Scientist: The target is a heme-binding protein from Actinomycetota: MEIDLALALDMVEAAKRKAVEIGVPMSIAVLDAGANLLAFNRMDGAELAGPNLAVDKAYTSVTNRIATGELRERIAPDGDLPGMNANGSGRYIAFAGGIPCWDGDSVVGAIGVSGGSWDDDQVCALAAIDVFSKACN

The starting binder is a nanobody: EVQLVESGGGLVQAGGSLRLFCAASGFTVSSSQMAWLRQAPGKRREWVALIFPKGSTLYAKSVKDRFTISRDNAKNTVSLQMNSLKPEDTAIYFCAKLGYGGYSRPSSWGQGTQVTVSS

Here is the predicted structure of the unmutated complex.
């Protein structure tokens, strides 16, 4: 399947609702399979670094077919991708909040969330992935 | 080695309650993303409830306000309190350790415990 604008907006809304529930203002981005930005929201009071991080978390996830939290272990000194995060003109993010949107074995887009702790970003990203997963089934 | 063992399943009447338990070994529950999943006969496995290291939770819409995920860090266990049970809750329930990719691709999961809700 492809993620259209309507689905991307629903995904952003789900992440925003979770962010409100946990009390952490977020920046939230959804990218399509070509890494094109489909939808973005910055909640009032979200961190200044958040917009770029949210987009780049989604970018990292769609282009590398990997959750950004998983990448952290792989770029560690004893991992199998040390230094990978320096590639891509510095856009690759190696901490939680980015998750690919899988349709079978295909990555059709990604969610990126930034504004809190790694756990906060991850739980909001998973709320968005639930919306995607229901639409994909 | 990572192991997850579910228990507490059984037969219960509609409207009743049941508490599931998950004993974990080989990793620390309190620093992990933990989930309960379920699979009804002939259906795809679906997520039910998630708990994160900082204590944040996420519930599927069908179980929100009826089910509660919790953990006991001293015993390294995860629990699922299921209230106001419906026949639609009949399934095998699995405890899972999630990776960062989410609940559709868990990194480890147990053999499951059967919950049957009769009318």
């Amino acid at each position: 399947m492809e993620i259209d604008l309507a689905l991307a907006l629903d995904m952003v809304e789900a992440a925003k609702r979770k962010a409100v529930e946990i009390g952490v203002p977020m920046s939230i981005a959804v990218l399509d399979a070509g890494a094109n930005l489909l939808a973005f929201n910055r909640m009032d009071g979200a961190e200044l670094a958040g917009p770029n991080l949210a987009v780049d978390k989604a970018y990292t996830s769609v282009t590398n077919r990997i959750a950004t939290g998983e990448l952290r272990e792989r770029i560690a000194p004893d991992g199998d991708l040390p230094g990978m995060n320096a590639n891509g003109s510095g856009r690759y993010i190696a901490f939680a909040g980015g998750i690919p949107c899988w349709d079978g074995d295909s990555v059709v887009g990604a969610i990126g969330v930034s504004g809190g702790s790694w756990d906060d970003d991850q739980v909001c990203a998973l709320a968005a992935i639930d919306v995607f997963s229901k639409a994909c089934n | 080695e990572v192991q997850l063992v579910e228990s507490g399943g059984g037969l219960v009447q509609a409207g009743g309650s049941l508490r599931l338990f998950c004993a974990a070994s080989g990793f620390t529950v309190s620093s992990s993303q933990m989930a309960w999943l379920r699979q009804a006969p002939g259906k795809r496995r679906e997520w039910v409830a998630l708990i994160f290291p900082k204590g944040s939770t996420l519930y599927a819409k069908s179980v929100k306000d009826r089910f509660t995920i919790s953990r006991d860090n001293a015993k390294n266990t995860v629990s699922l309190q299921m209230n106001s049970l419906k026949p639609e809750d009949t399934a095998i329930y699995f405890c899972a350790k999630l990776g960062y990719g989410g609940y559709s691709r868990p990194s480890s999961w147990g053999q499951g415990t059967q919950v049957t809700v009769s009318s």

Numbering each chain sequentially, without an antibody scheme, where do they meet?

Colleague: Mostly along the target's helical stretch from D119 to D130. The binder's CDR2 lies against it, supported by Q33 of CDR1 and framework W47. In CDR3, Y100 and Y103 reach the same stretch, while R105 rests on target W102. All structures and outcomes here come from computation, not from an assay.

Scientist: How would you characterise the effect of P53H?

Colleague: Very unfavourable: predicted binding suffers badly. In CDR2, P53 rests against target D119, whereas the histidine variant has no reliable pose. Proline's compact, rigid ring may help shape the loop.

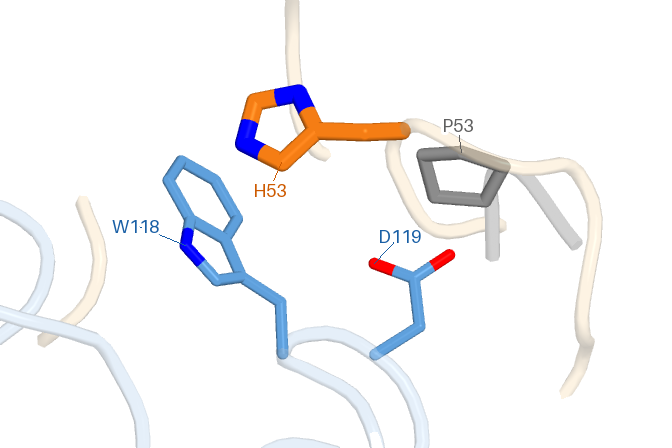
P53H near target W118 and D119, with the old side chain gray, the new one orange and target residues blue. In every panel, a dashed line is a polar contact in that particular model; the text goes by what most predictions agree on, which may be fewer bonds.

Scientist: Is the L58Q version a better binder than the parent?

Colleague: No, it is predicted to be far poorer. L58 in CDR2 covers target L126 and A127, and with glutamine the binder cannot be placed confidently. A polar amide probably suits that hydrophobic patch badly.

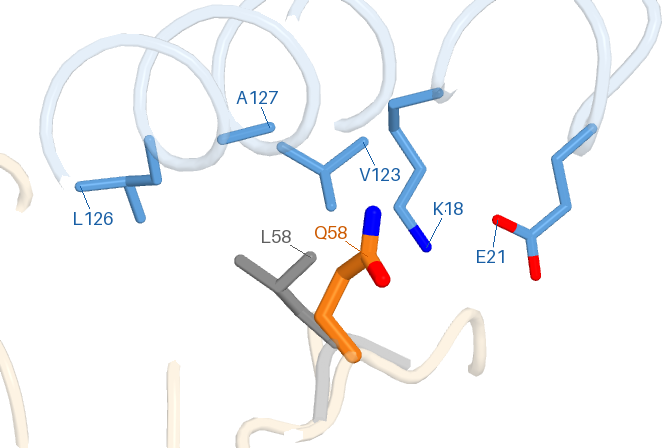
L58Q laid onto the parent's pose, near target L126 and A127.

Scientist: Does P53N+Y103N strengthen binding?

Colleague: No, modelled binding gets much weaker, with no dependable pose. Besides replacing the proline, this removes a tyrosine that lies on target L126 and D130 and hydrogen-bonds to the latter. Either mutation could be responsible.

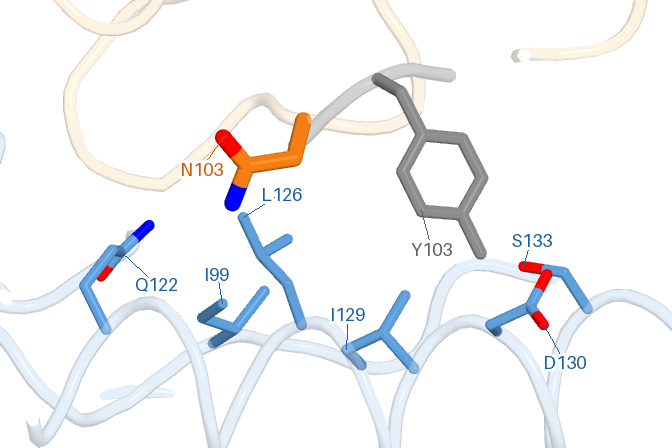
Y103N overlaid on the parent's pose, near target L126, I129 and D130.

Scientist: Does the F52Q variant hold on more tightly?

Colleague: Seemingly not; its predicted grip stays similar, so the parent stays. F52 in CDR2 contacts target Q122, V123 and L126, while glutamine keeps only V123. Binder L50 now meets target L126 and binder L58 meets target K18, which may compensate.

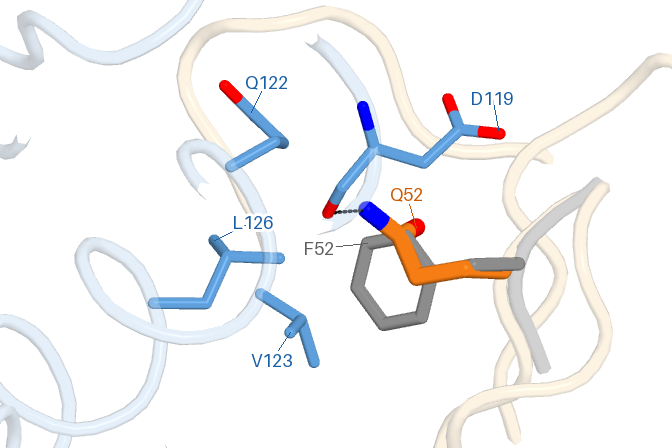
F52Q beside target Q122, V123 and L126.

Scientist: Up, down or flat: binding after K54Y+T57I?

Colleague: Sharply down in the prediction, leaving the pose uncertain. In the parent's CDR2, K54 hydrogen-bonds to target S117 and forms a salt bridge with D120, while T57 has a backbone hydrogen bond with target K18. Losing a positive charge beside aspartates may hurt, but so may the isoleucine.

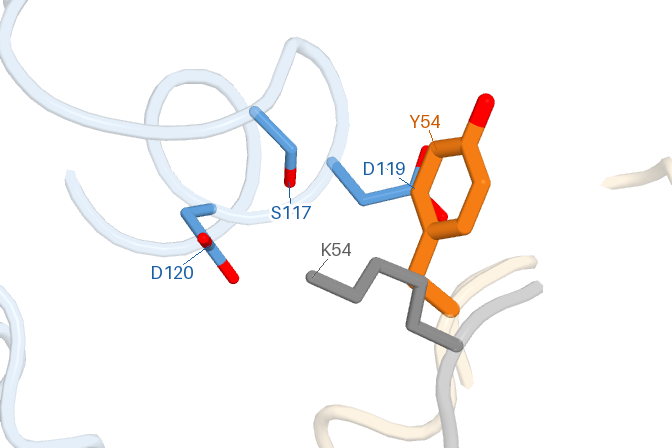
K54Y laid onto the parent's pose, near target S117, D119 and D120.

Scientist: What is the effect of F52L?

Colleague: Very favourable: computed binding improves greatly, and this becomes the parent. Leucine keeps target Q122 and V123 and trades L126 for D119. Binder L50 and L58 gain the same contacts as with glutamine, so those alone cannot explain it. A smaller side chain that remains hydrophobic probably fits the helix better.

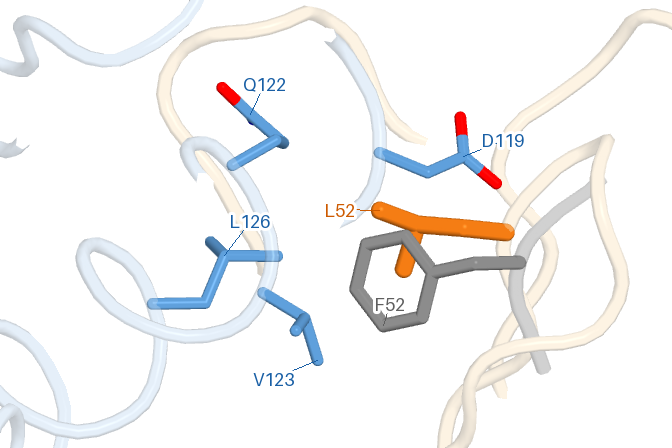
F52L beside target D119, Q122, V123 and L126.

Scientist: Is Y103L a better binder than this parent?

Colleague: Yes, it is predicted to be better, and it is carried forward. Leucine still lies on target L126 and D130 but gives up tyrosine's hydrogen bonds and its contact with I129. Elsewhere, binder R44 gains a hydrogen bond to target N137, and binder Q33 loses its packing against target Q122. Nonpolar coverage seems sufficient at 103, though the contacts don't clearly explain the gain.

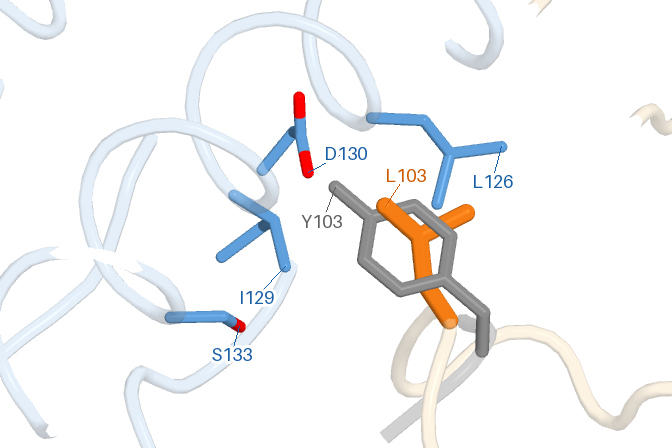
Y103L beside target L126, I129 and D130.

Scientist: Does the P53W variant grip more tightly?

Colleague: Seemingly not; its modelled grip loosens greatly. Proline only grazes target D119 in this parent, yet tryptophan leaves no trustworthy pose. That suggests loop shape or limited room matters more than direct contact.

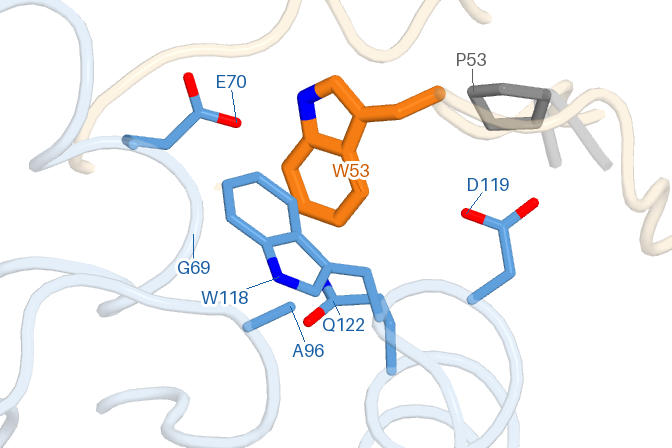
P53W near target E70, W118, D119 and Q122.

Scientist: Up, down or flat after G101F?

Colleague: Predicted binding is far down. G101 in CDR3 skims target A67, I99, P100 and W102. Phenylalanine settles against W102, but the neighbouring binder Y100 loses its backbone hydrogen bond with target Q122. The added bulk may shift the loop.

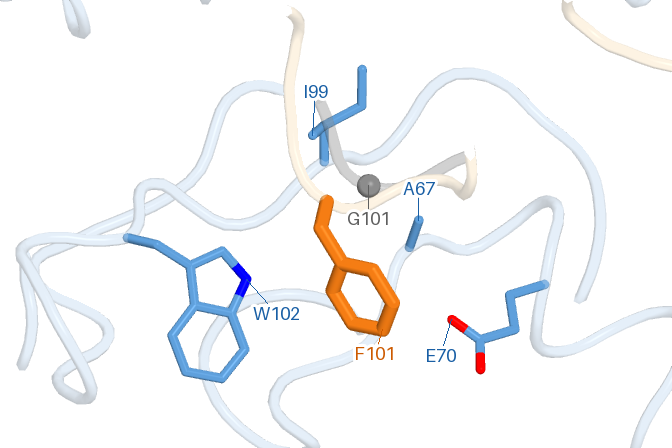
G101F near target A67, I99 and W102.

Scientist: How would you characterise S56N+S104L?

Colleague: Very favourable: expected binding improves markedly, and both mutations join the parent. In CDR2, S56 touches only target V123; asparagine keeps that, adds packing on D119 and hydrogen-bonds to D119 and D120. Position 104 in CDR3 has no consistent target contact before or after. An amide donating to two carboxylates is the plausible explanation, but neither mutation appears alone.

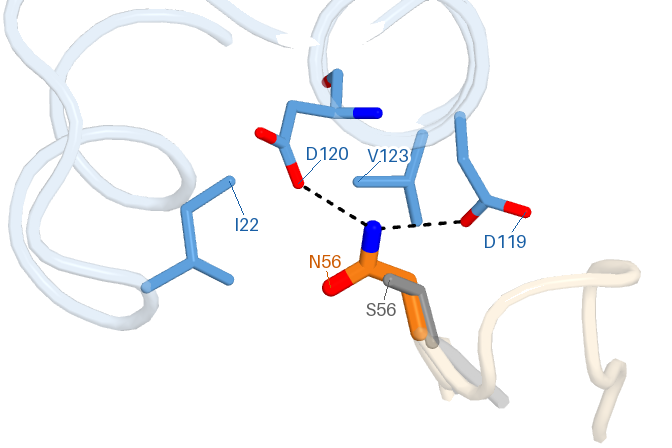
S56N beside target D119, D120 and V123.

Scientist: Is the P53E+G101A version a better binder?

Colleague: No, it is computed to be poorer. E53 gains a backbone hydrogen bond with target D119 but brings two negative charges together. A101 brushes target A67, I99 and P100 as glycine does. Repulsion or lost glycine flexibility may outweigh the extra contacts made by binder L52, N56 and L103.

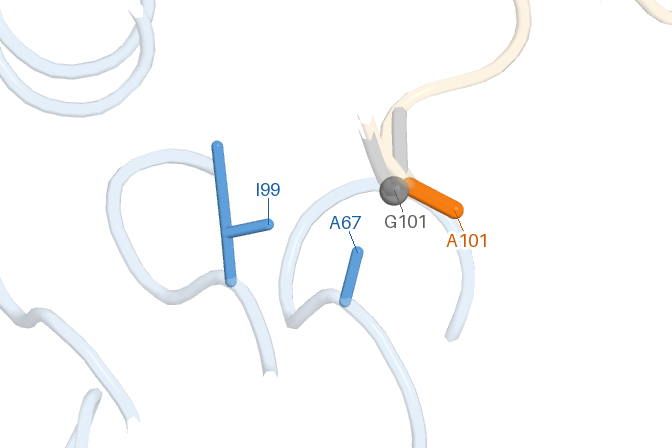
G101A near target A67 and I99.

Scientist: Does K54R+N56T strengthen binding?

Colleague: No, predicted binding gets weaker. Arginine keeps lysine's contacts with target D119 and leans on S117, and binder P53 sits more firmly on D119. Threonine, however, retains only target V123. Losing asparagine's hydrogen bonds is a likely cause, though the pair doesn't isolate it.

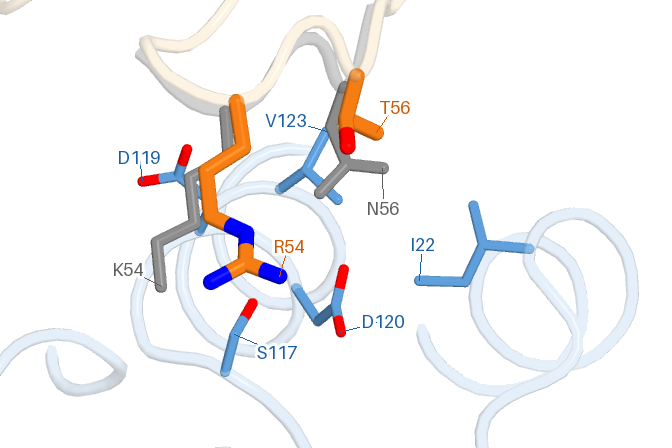
K54R+N56T beside target S117, D119, D120 and V123.

Scientist: Does L52E hold the target more tightly?

Colleague: Seemingly not; the computed hold is far looser. Leucine's contacts with target D119, Q122 and V123 give way to a different pose, where glutamate forms a salt bridge with target K18 but lies near D130. A negative charge is probably unwelcome against this acidic helix.

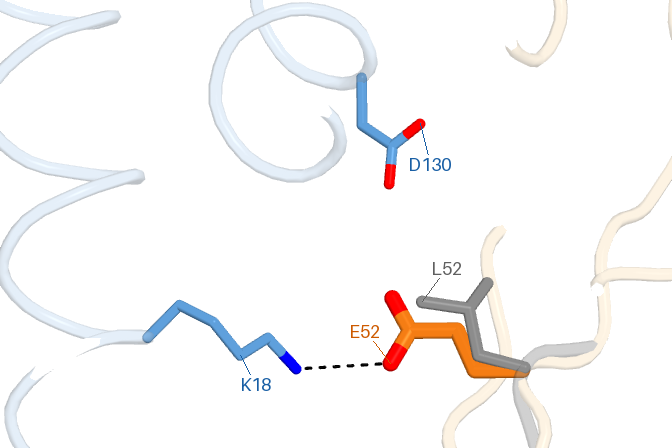
L52E near target K18 and D130, with the parent laid onto the new pose.

Scientist: Up, down or flat with N56T+L58Y?

Colleague: Modelled binding is steeply down, and no convincing pose emerges. The variant removes the amide that bonds to target D119 and D120, and puts a large ring where leucine meets target K18, L126 and A127. Crowding may compound the lost bonds, but their shares are unclear.

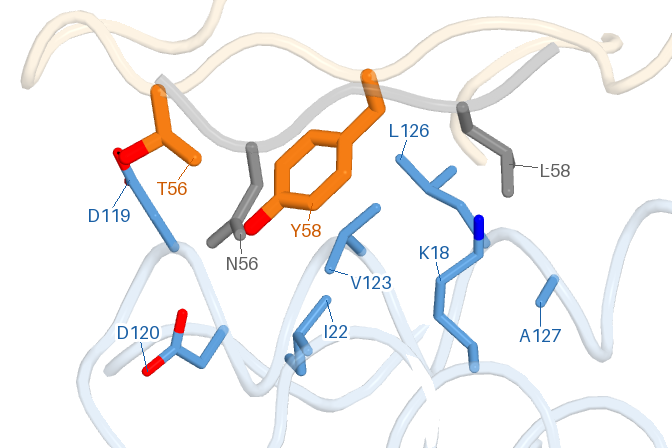
N56T+L58Y near target K18, D119, D120, L126 and A127.

Scientist: What effect does L58M have?

Colleague: Neutral: predicted binding is essentially unaltered, so leucine stays. Methionine keeps target K18, L126 and A127 and also reaches V123. A flexible hydrophobic chain apparently does the same job, with no clear benefit from the extra contact.

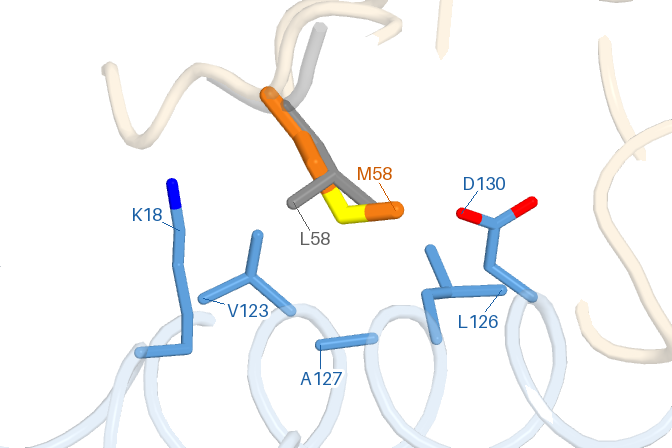
L58M beside target K18, V123, L126 and A127.

Scientist: Is Y100R a better binder than the parent?

Colleague: No, it is expected to be much poorer. Y100 nestles among target G69, E70, A96 and Q122, with a backbone hydrogen bond to Q122. Arginine keeps only the E70 contact, so its charge seems no substitute for the ring's broad packing.

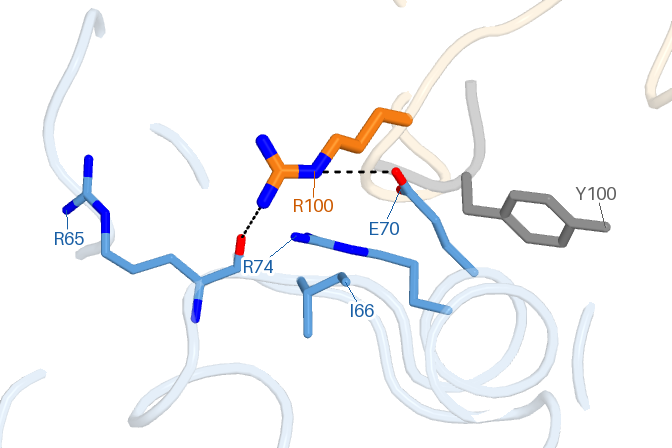
Y100R near target R65, I66, E70 and R74, with the parent laid onto the new pose.

Scientist: Which design ranks best overall?

Colleague: F52L+S56N+Y103L+S104L, predicted to bind far better than the start: EVQLVESGGGLVQAGGSLRLFCAASGFTVSSSQMAWLRQAPGKRREWVALILPKGNTLYAKSVKDRFTISRDNAKNTVSLQMNSLKPEDTAIYFCAKLGYGGLLRPSSWGQGTQVTVSS

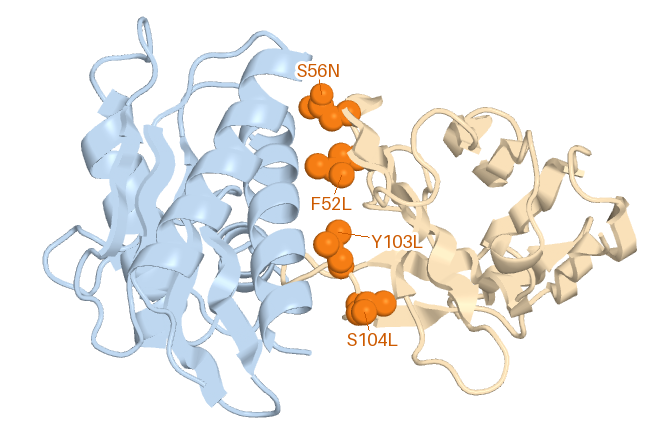
The final complex, with the target pale blue, the binder pale orange and side chains differing from the start as orange spheres.

Scientist: What does this target want from a binder?

Colleague: The predictions favour medium-sized hydrophobic side chains along its helix: leucine at binder positions 52 and 103, and leucine or methionine at 58. They also favour N56 as a hydrogen-bond donor to target D119 and D120, although its benefit is seen only alongside L104. Binder Y100 supplies aromatic packing, while compact P53 and G101 appear worth keeping.

They disfavour bulky rings at binder 53 and 101, glutamine at 58, arginine at 100 and negative charge near target D119, most clearly at binder 52. Fit seems to matter more than simply adding contacts.